The target was the probable GTP-binding protein EngB from Erysipelothrix.

Target sequence: MAWNTQDAHLIISAAHASQFPETHQKEIVMVGKSNVGKSSIINALTNRKKLAYVGQRPGKTRLINFYHINDSLLLTDVPGYGFANRSKKEQADYGILMDGYFELRHPSIMMILVDIRRGIAGEDEMMIEFAEYNKIDYCIVLTKTDKLSNSKIVSTKRKIENNYLVPVFTFSSLKNETVEPIIEGLQDMLDR

Starting binder sequence: RRRRRRRRRRSILGLFLMMILSEAYKRKGLTDEEFRRYAEEVIRLHEEGDDEKAVEVVDAVESR

In silico complex, binder last:
Amino acid sequence: MAWNTQDAHLIISAAHASQFPETHQKEIVMVGKSNVGKSSIINALTNRKKLAYVGQRPGKTRLINFYHINDSLLLTDVPGYGFANRSKKEQADYGILMDGYFELRHPSIMMILVDIRRGIAGEDEMMIEFAEYNKIDYCIVLTKTDKLSNSKIVSTKRKIENNYLVPVFTFSSLKNETVEPIIEGLQDMLDR
Amino acid sequence: RRRRRRRRRRSILGLFLMMILSEAYKRKGLTDEEFRRYAEEVIRLHEEGDDEKAVEVVDAVESR
């Protein structure tokens, strides 16, 4: 699959399912805790400085951002999960939004973003369980890797690879060389 | 009622409600039987589409 980003742009920020775009592209959905670095990886994957900022809105509305990458590929950014600091209503509303997304969309890949310093936590494990049960191919992207030594990056990556048996990538917004291996890995998964 | 038997789809809301209930079981001292009854009720309400009541069950357990 080609990874041309010259026409990459935000299609829509959707608050509910009636706003989801009707497309025929393969879809990659990104999930992870709030502040895991989704904006940085979106901009890196699209070769943009500020594309992800276009999708952010002031206030507390939780939106699903649909990015056109090219004729073959859609990149979807869902709100971060981070339930320890949210009301029960906010947690339920998040679950309802996300269930609506997965009921109507059939992403080819779920990218689970994990801050390498924090590791895989209970919410990440829930998303892994969800992907496995629903037969959604997934990969794990370890973000903010510039915060660790190379030896700790390698050992952490290998431990996760051994435990989950899926592709594991490393990413730092400060290290441009981390981007191409992710693109190549995603292309391999999409081409299966 | 005649409907096609399907594997129950795991849902993200359902997984989150179960996670919250599990934490309450550990922290609030629910008996195993209480936990099973609450978990079954949450699952049933969610599968019937009554998510507001499923959330209320979890909230009631959290407020104990």
């Amino acid at each position: 699959m080609a990874w041309n980003t010259q026409d990459a742009h935000l299609i829509i920020s959707a608050a509910h399912a009636s706003q989801f775009p009707e497309t025929h592209q393969k879809e990659i959905v990104m999930v992870g805790k709030s502040n895991v670095g989704k904006s940085s990886i979106i901009n890196a994957l699209t070769n943009r400085k500020k594309l992800a900022y276009v999708g952010q809105r002031p206030g507390k509305t939780r939106l699903i951002n649909f990015y056109h990458i090219n004729d073959s590929l859609l990149l979807t950014d869902v709100p971060g999960y981070g339930f320890a600091n949210r009301s029960k209503k906010e947690q339920a509303d998040y679950g309802i939004l996300m269930d609506g997304y997965f009921e109507l969309r059939h992403p080819s890949i779920m990218m689970i973003l994990v801050d390498i310093r924090r590791g895989i936590a209970g919410e990440d494990e829930m998303m892994i369980e969800f992907a496995e049960y629903n037969k959604i191919d997934y990969c794990i992207v370890l973000t903010k890797t510039d915060k660790l030594s190379n030896s700790k990056i390698v050992s952490t990556k290998r431990k996760i690879e051994n435990n989950y048996l899926v592709p594991v990538f490393t990413f730092s917004s400060l290290k441009n060389e981390t981007v191409e291996p992710i693109i190549e890995g995603l292309q391999d998964m999409l081409d299966r | 009622r005649r409907r096609r038997r399907r594997r129950r789809r795991r849902s993200i809301l359902g997984l989150f409600l179960m996670m919250i209930l599990s934490e309450a079981y550990k922290r609030k001292g629910l008996t195993d039987e209480e936990f099973r009854r609450y978990a079954e009720e949450v699952i049933r309400l969610h599968e019937e589409g009554d998510d507001e009541k499923a959330v209320e069950v979890v909230d009631a357990v959290e407020s104990r």

All structures and binding effects described here were computed, not measured.

## Step 1: I12P

The binder's I12, in its second helix, had no dependable contacts, since the starting design could not be reliably placed on the target. With I12P, predicted binding weakened. The placement stayed uncertain, so contacts offered no explanation.

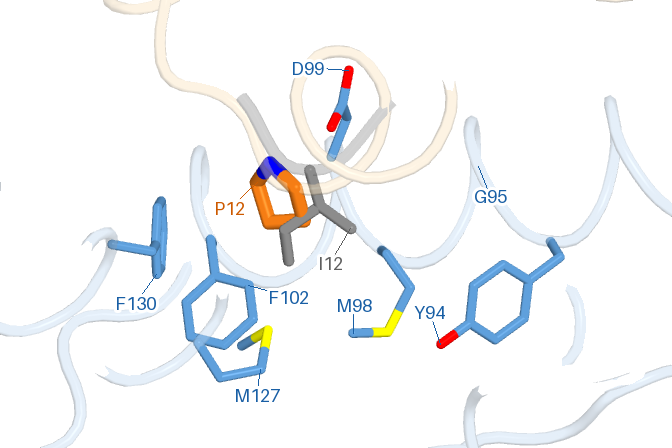
I12P near target M98, D99 and F102, with the old side chain gray, the new one orange and target residues blue. Only one of the repeated predictions is pictured each time, with dashes for its possible hydrogen bonds; the text counts only contacts that most of the models share.

## Step 2: M19F

M19, further along that helix, also lacked known partners. The M19F variant was predicted to bind about as well as the start. The aromatic ring brought no settled binding mode.

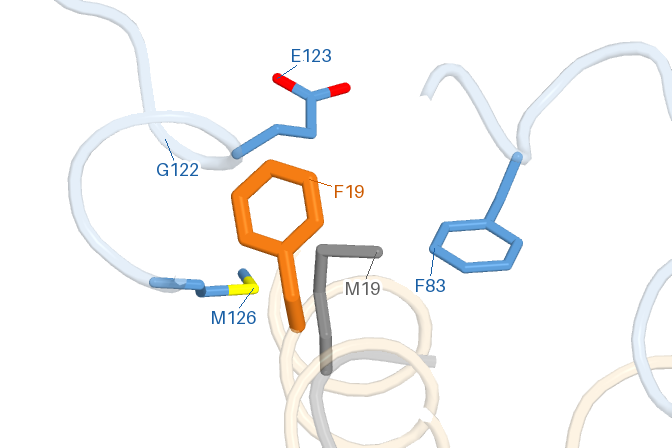
M19F near target F83, E123 and M126.

## Step 3: R27A

R27, later in the second helix, had no assignable contacts. Once R27A removed its positive charge, the modelled grip was about as tight as before, and its location just as unclear.

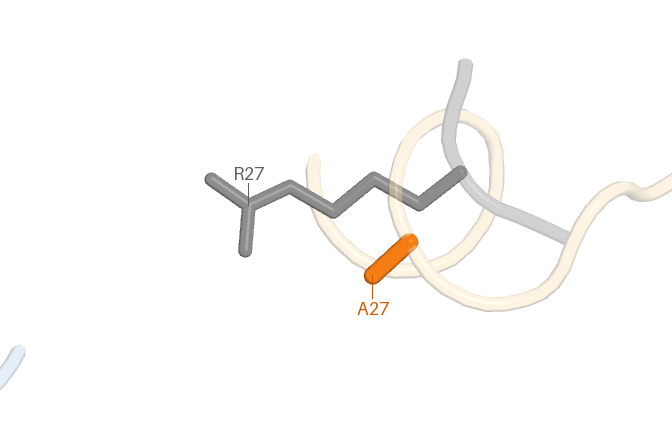
R27A, with no target residue close enough to draw.

## Step 4: R9K

R9 sat in the binder's arginine-rich first helix, its partners unknown. The predicted affinity with R9K equalled that of the start. Lysine kept the charge, and the complex remained ill defined.

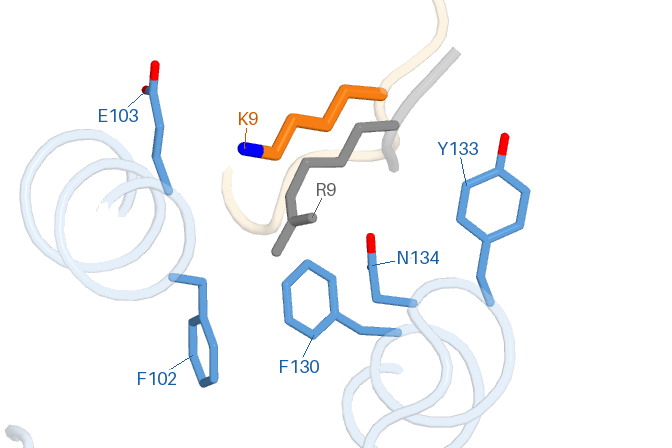
R9K near target F130, Y133 and N134.

## Step 5: F16D

F16, a large hydrophobe in the second helix, had no established contacts. F16D was expected to weaken the complex. No clear arrangement emerged, though aspartate would be costly to bury if this position faced a nonpolar surface.

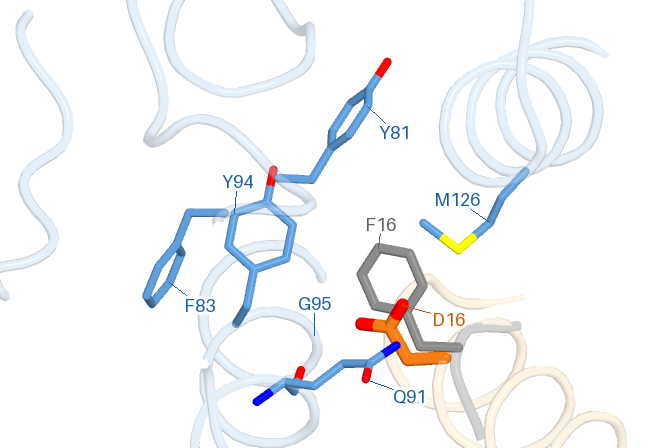
F16D near target F83, Q91 and M126.

## Step 6: I12M, F16M and I20T

I12, F16 and I20 lined one face of the second helix, still without defined partners. With I12M, F16M and I20T, predicted binding held steady. The binder remained unplaced, and opposing effects could have cancelled.

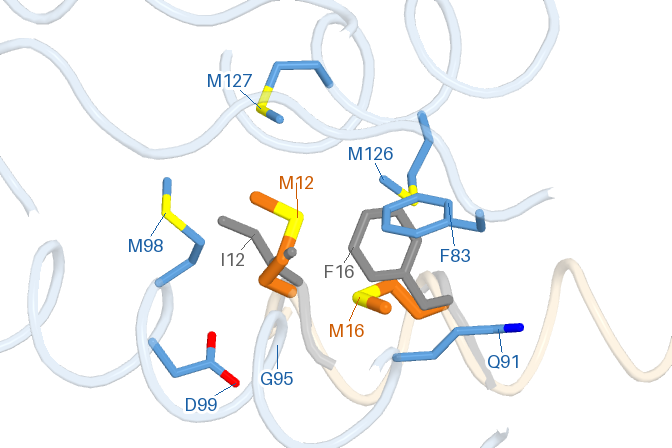
I12M and F16M near target F83, M98 and M126.

## Step 7: I12V

I12V shortened the isoleucine, whose contacts were still unknown, by one carbon. This variant was computed to be equivalent to the start. It too found no trustworthy position on the target.

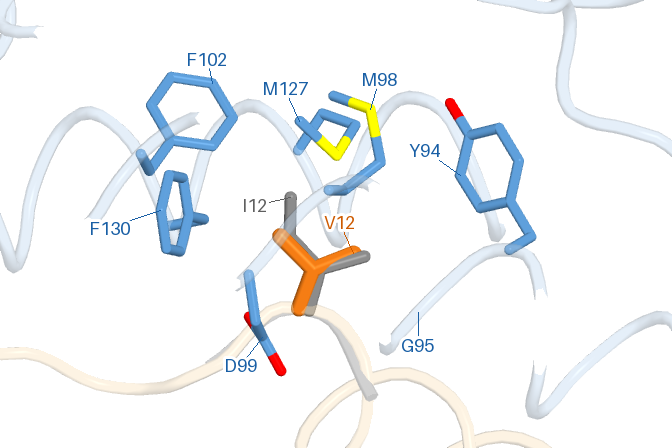
I12V near target M98, F102 and F130.

## Step 8: D51T and D59E

D51 and D59, in the binder's fourth helix, had no reliable contacts. Once D51T and D59E were made, the predicted grip was about the same. T51 lay against target I96 and E59 grazed target K89, evidently to little net benefit.

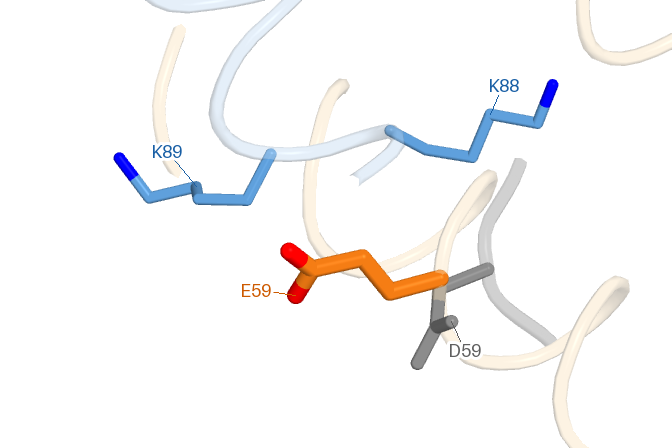
D59E near target K88 and K89.

## Step 9: L13F

L13, early in the second helix, had no identifiable partner. The modelled affinity with L13F matched that of the start. The larger side chain left the placement unresolved, and the starting sequence remained the best design so far.

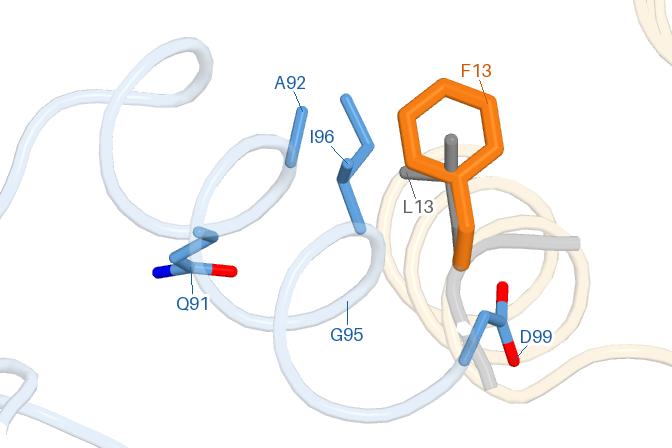
L13F near target A92, G95 and I96.

## Step 10: F16I

F16I replaced the ring at position 16, still without known contacts, with a smaller, branched hydrophobe. It was expected to strengthen the complex, and was carried forward.

The binder now had a credible position, with I16 against target F83, Q91 and M126. Since aspartate had fared worse and phenylalanine gave no settled fit, this spot probably suited a compact nonpolar side chain.

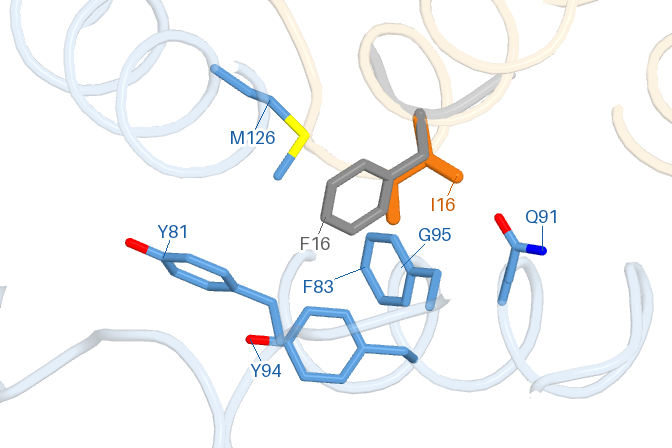
F16I near target F83, Q91 and M126.

## Step 11: R10N and V58L

The binder's R10 lay against target E129 and Y133, with a salt bridge to E129 and a backbone hydrogen bond to target N134. V58, in the fourth helix, made no lasting contact. With R10N and V58L, predicted binding improved, and both were kept.

N10 retained only the Y133 contact, while L58 reached target K88 and the binder's D59 formed a salt bridge with it. Engaging both the hydrocarbon stem and charged tip of that lysine may have outweighed the losses, though neither substitution was tested alone.

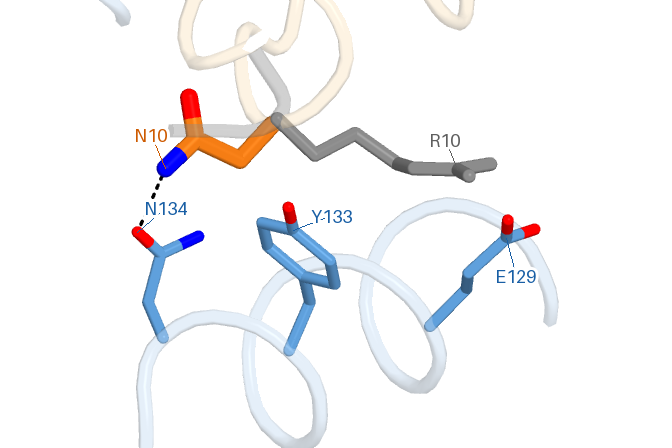
R10N near target E129, Y133 and N134.

## Step 12: S11K, I12Y and I20Y

The binder's loop residue S11 brushed target D99 and F130. I12 nestled among target M98, F102, M127 and F130, with a backbone hydrogen bond to D99, and I20 rested on target K88 and Q91. The S11K, I12Y and I20Y variant was predicted to bind far more weakly than the best design so far.

It could no longer be placed reliably. Three larger side chains may have crowded the interface, but none could be singled out.

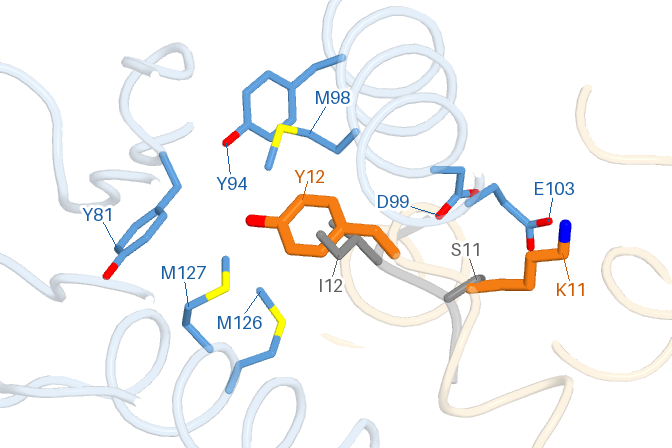
I12Y and S11K near target M98, D99 and M127.

## Step 13: N10R, I16M and H46Y

The binder's N10 touched target Y133, and I16 met target F83, Q91 and M126. H46, in the third helix, had no stable partner. Once N10R, I16M and H46Y were made, the modelled grip was far looser.

On the target, R10 regained E129, M16 added Y94 and Y46 skimmed D99, while L15 reached E129. However, the binder's L58 and D59 both lost target K88, suggesting a shift that cost more than the new contacts supplied.

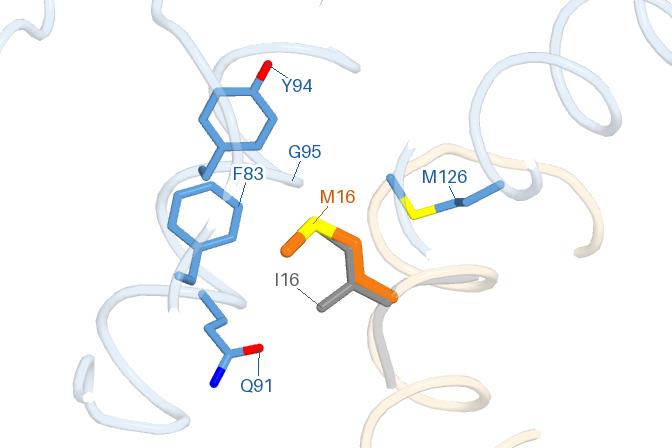
I16M near target F83, Y94 and M126.

## Step 14: I12P and L15F

The binder's I12 filled the nonpolar patch around target F102, and L15, a helical turn away, covered target M126 and F130. The predicted affinity with I12P and L15F trailed far behind the best design so far. The defined binding mode vanished, perhaps because two neighboring anchors were disturbed together.

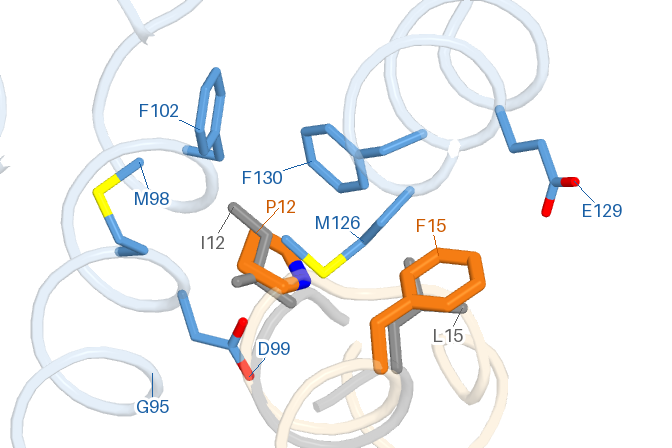
I12P and L15F near target F102, M126 and F130.

## Step 15: L15F

Here L15F alone replaced the leucine lying on target M126 and F130. It was expected to weaken the complex, though less severely than the preceding pair.

F15 kept both partners and added target E129. The binder's I12 gained target M126, but M19 lost target E123. The ring may have nudged the helix out of its preferred seat.

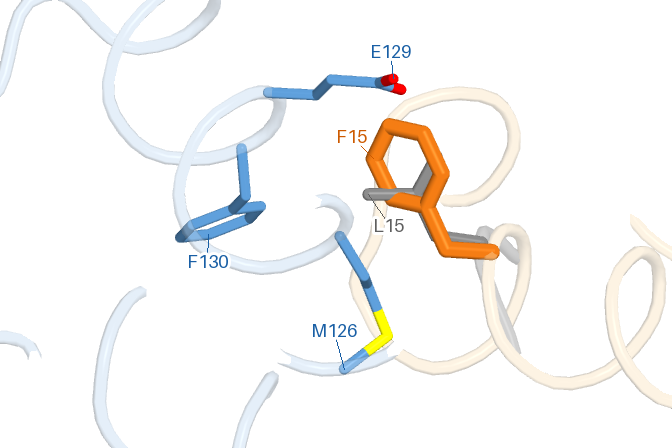
L15F near target M126, E129 and F130.

## Step 16: I20M, A24V and D51T

The binder's I20 leaned on target K88 and Q91, while A24 and D51 had no persistent contacts. With I20M, A24V and D51T, predicted binding improved greatly, and all three were retained.

M20 kept the same partners, V24 grazed K88, and T51 brushed target A92 and I96. The binder's E62 gained a salt bridge to K88, although R27 brought a like charge near it and M19 lost target F83. Better enclosure of K88 was a plausible cause. No single substitution could take the credit, and D51T had earlier been part of a neutral pair.

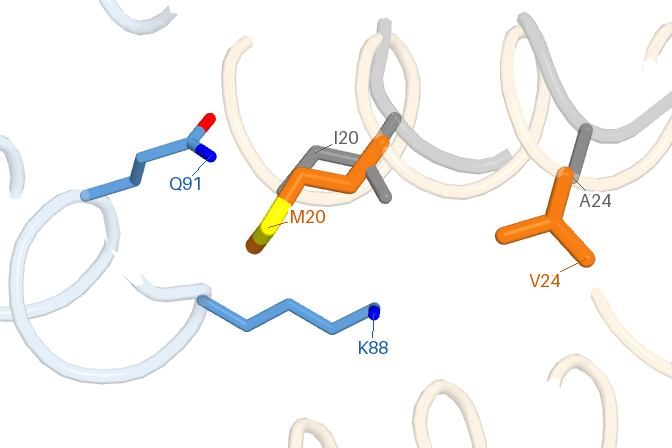
I20M and A24V near target K88 and Q91.

## Step 17: I12P and E62D

The binder's I12 still occupied its nonpolar patch and bonded through its backbone to target D99, while E62 paired with target K88. The I12P and E62D variant was computed to bind about as well as the best design so far, and was not adopted.

P12 kept target M98, F102 and F130 but lost M127 and the hydrogen bond, as proline has no backbone NH. D62 preserved the salt bridge and packed against K88. The binder's R7 paired with D99, while R9 left target E129 and Y133. Those gains, or the improved surrounding interface, may explain why proline was tolerated here, unlike before.

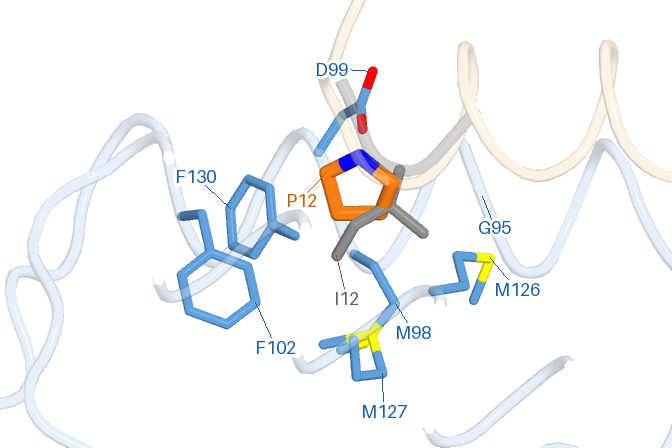
I12P near target M98, D99, F102 and F130.

## Step 18: N10Q, L13D and L15I

The binder's N10 touched target Y133. L13 lay over target A92 and G95 with a backbone hydrogen bond to D99, and L15 covered target M126 and F130. Once N10Q, L13D and L15I were made, the predicted grip loosened sharply.

Q10 kept Y133, I15 added target E129, and M19 regained target F83. D13 held G95 and the hydrogen bond but lost A92. A carboxylate on a nonpolar surface near acidic D99 was a likely liability, though its effect was not isolated.

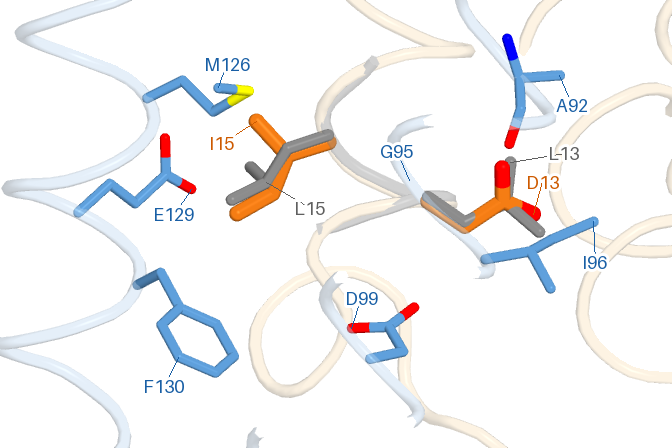
L13D and L15I near target A92, D99 and F130.

## The resulting design

The best design overall came from step 16. It carried R10N, F16I, I20M, A24V, D51T and V58L, and was predicted to bind far better than the start.

Final binder sequence: RRRRRRRRRNSILGLILMMMLSEVYKRKGLTDEEFRRYAEEVIRLHEEGDTEKAVEVLDAVESR

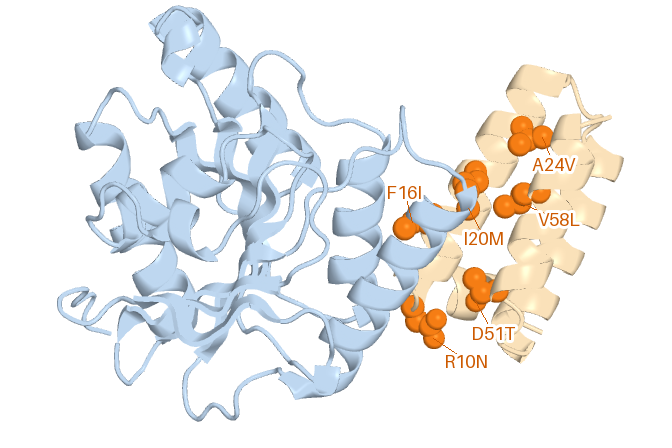
The final complex, with the target pale blue, the binder pale orange and side chains that differ from the start as orange spheres.

The predictions favored a nonpolar helical face, formed by binder I12, L13, L15, I16, M19 and M20, against the target surface around F83, G95, M98, F102, M126 and F130. The clearest preferences were isoleucine over phenylalanine or aspartate at 16, and leucine over phenylalanine at 15.

They also favored surrounding target K88, with binder M20, V55 and L58 providing nonpolar packing and acidic D59 and E62 balancing its charge. Target D99 was held by hydrogen bonds from binder S11 and backbone bonds involving I12 and L13, while binder R9 and N10 covered target Y133.

The models argued against aspartate at 16 and, less certainly, at 13, and against enlarging positions 11, 12 and 20 together. Proline at 12 was risky and context dependent. Added contacts alone were a poor guide, since several variants gained partners yet were predicted to bind more weakly.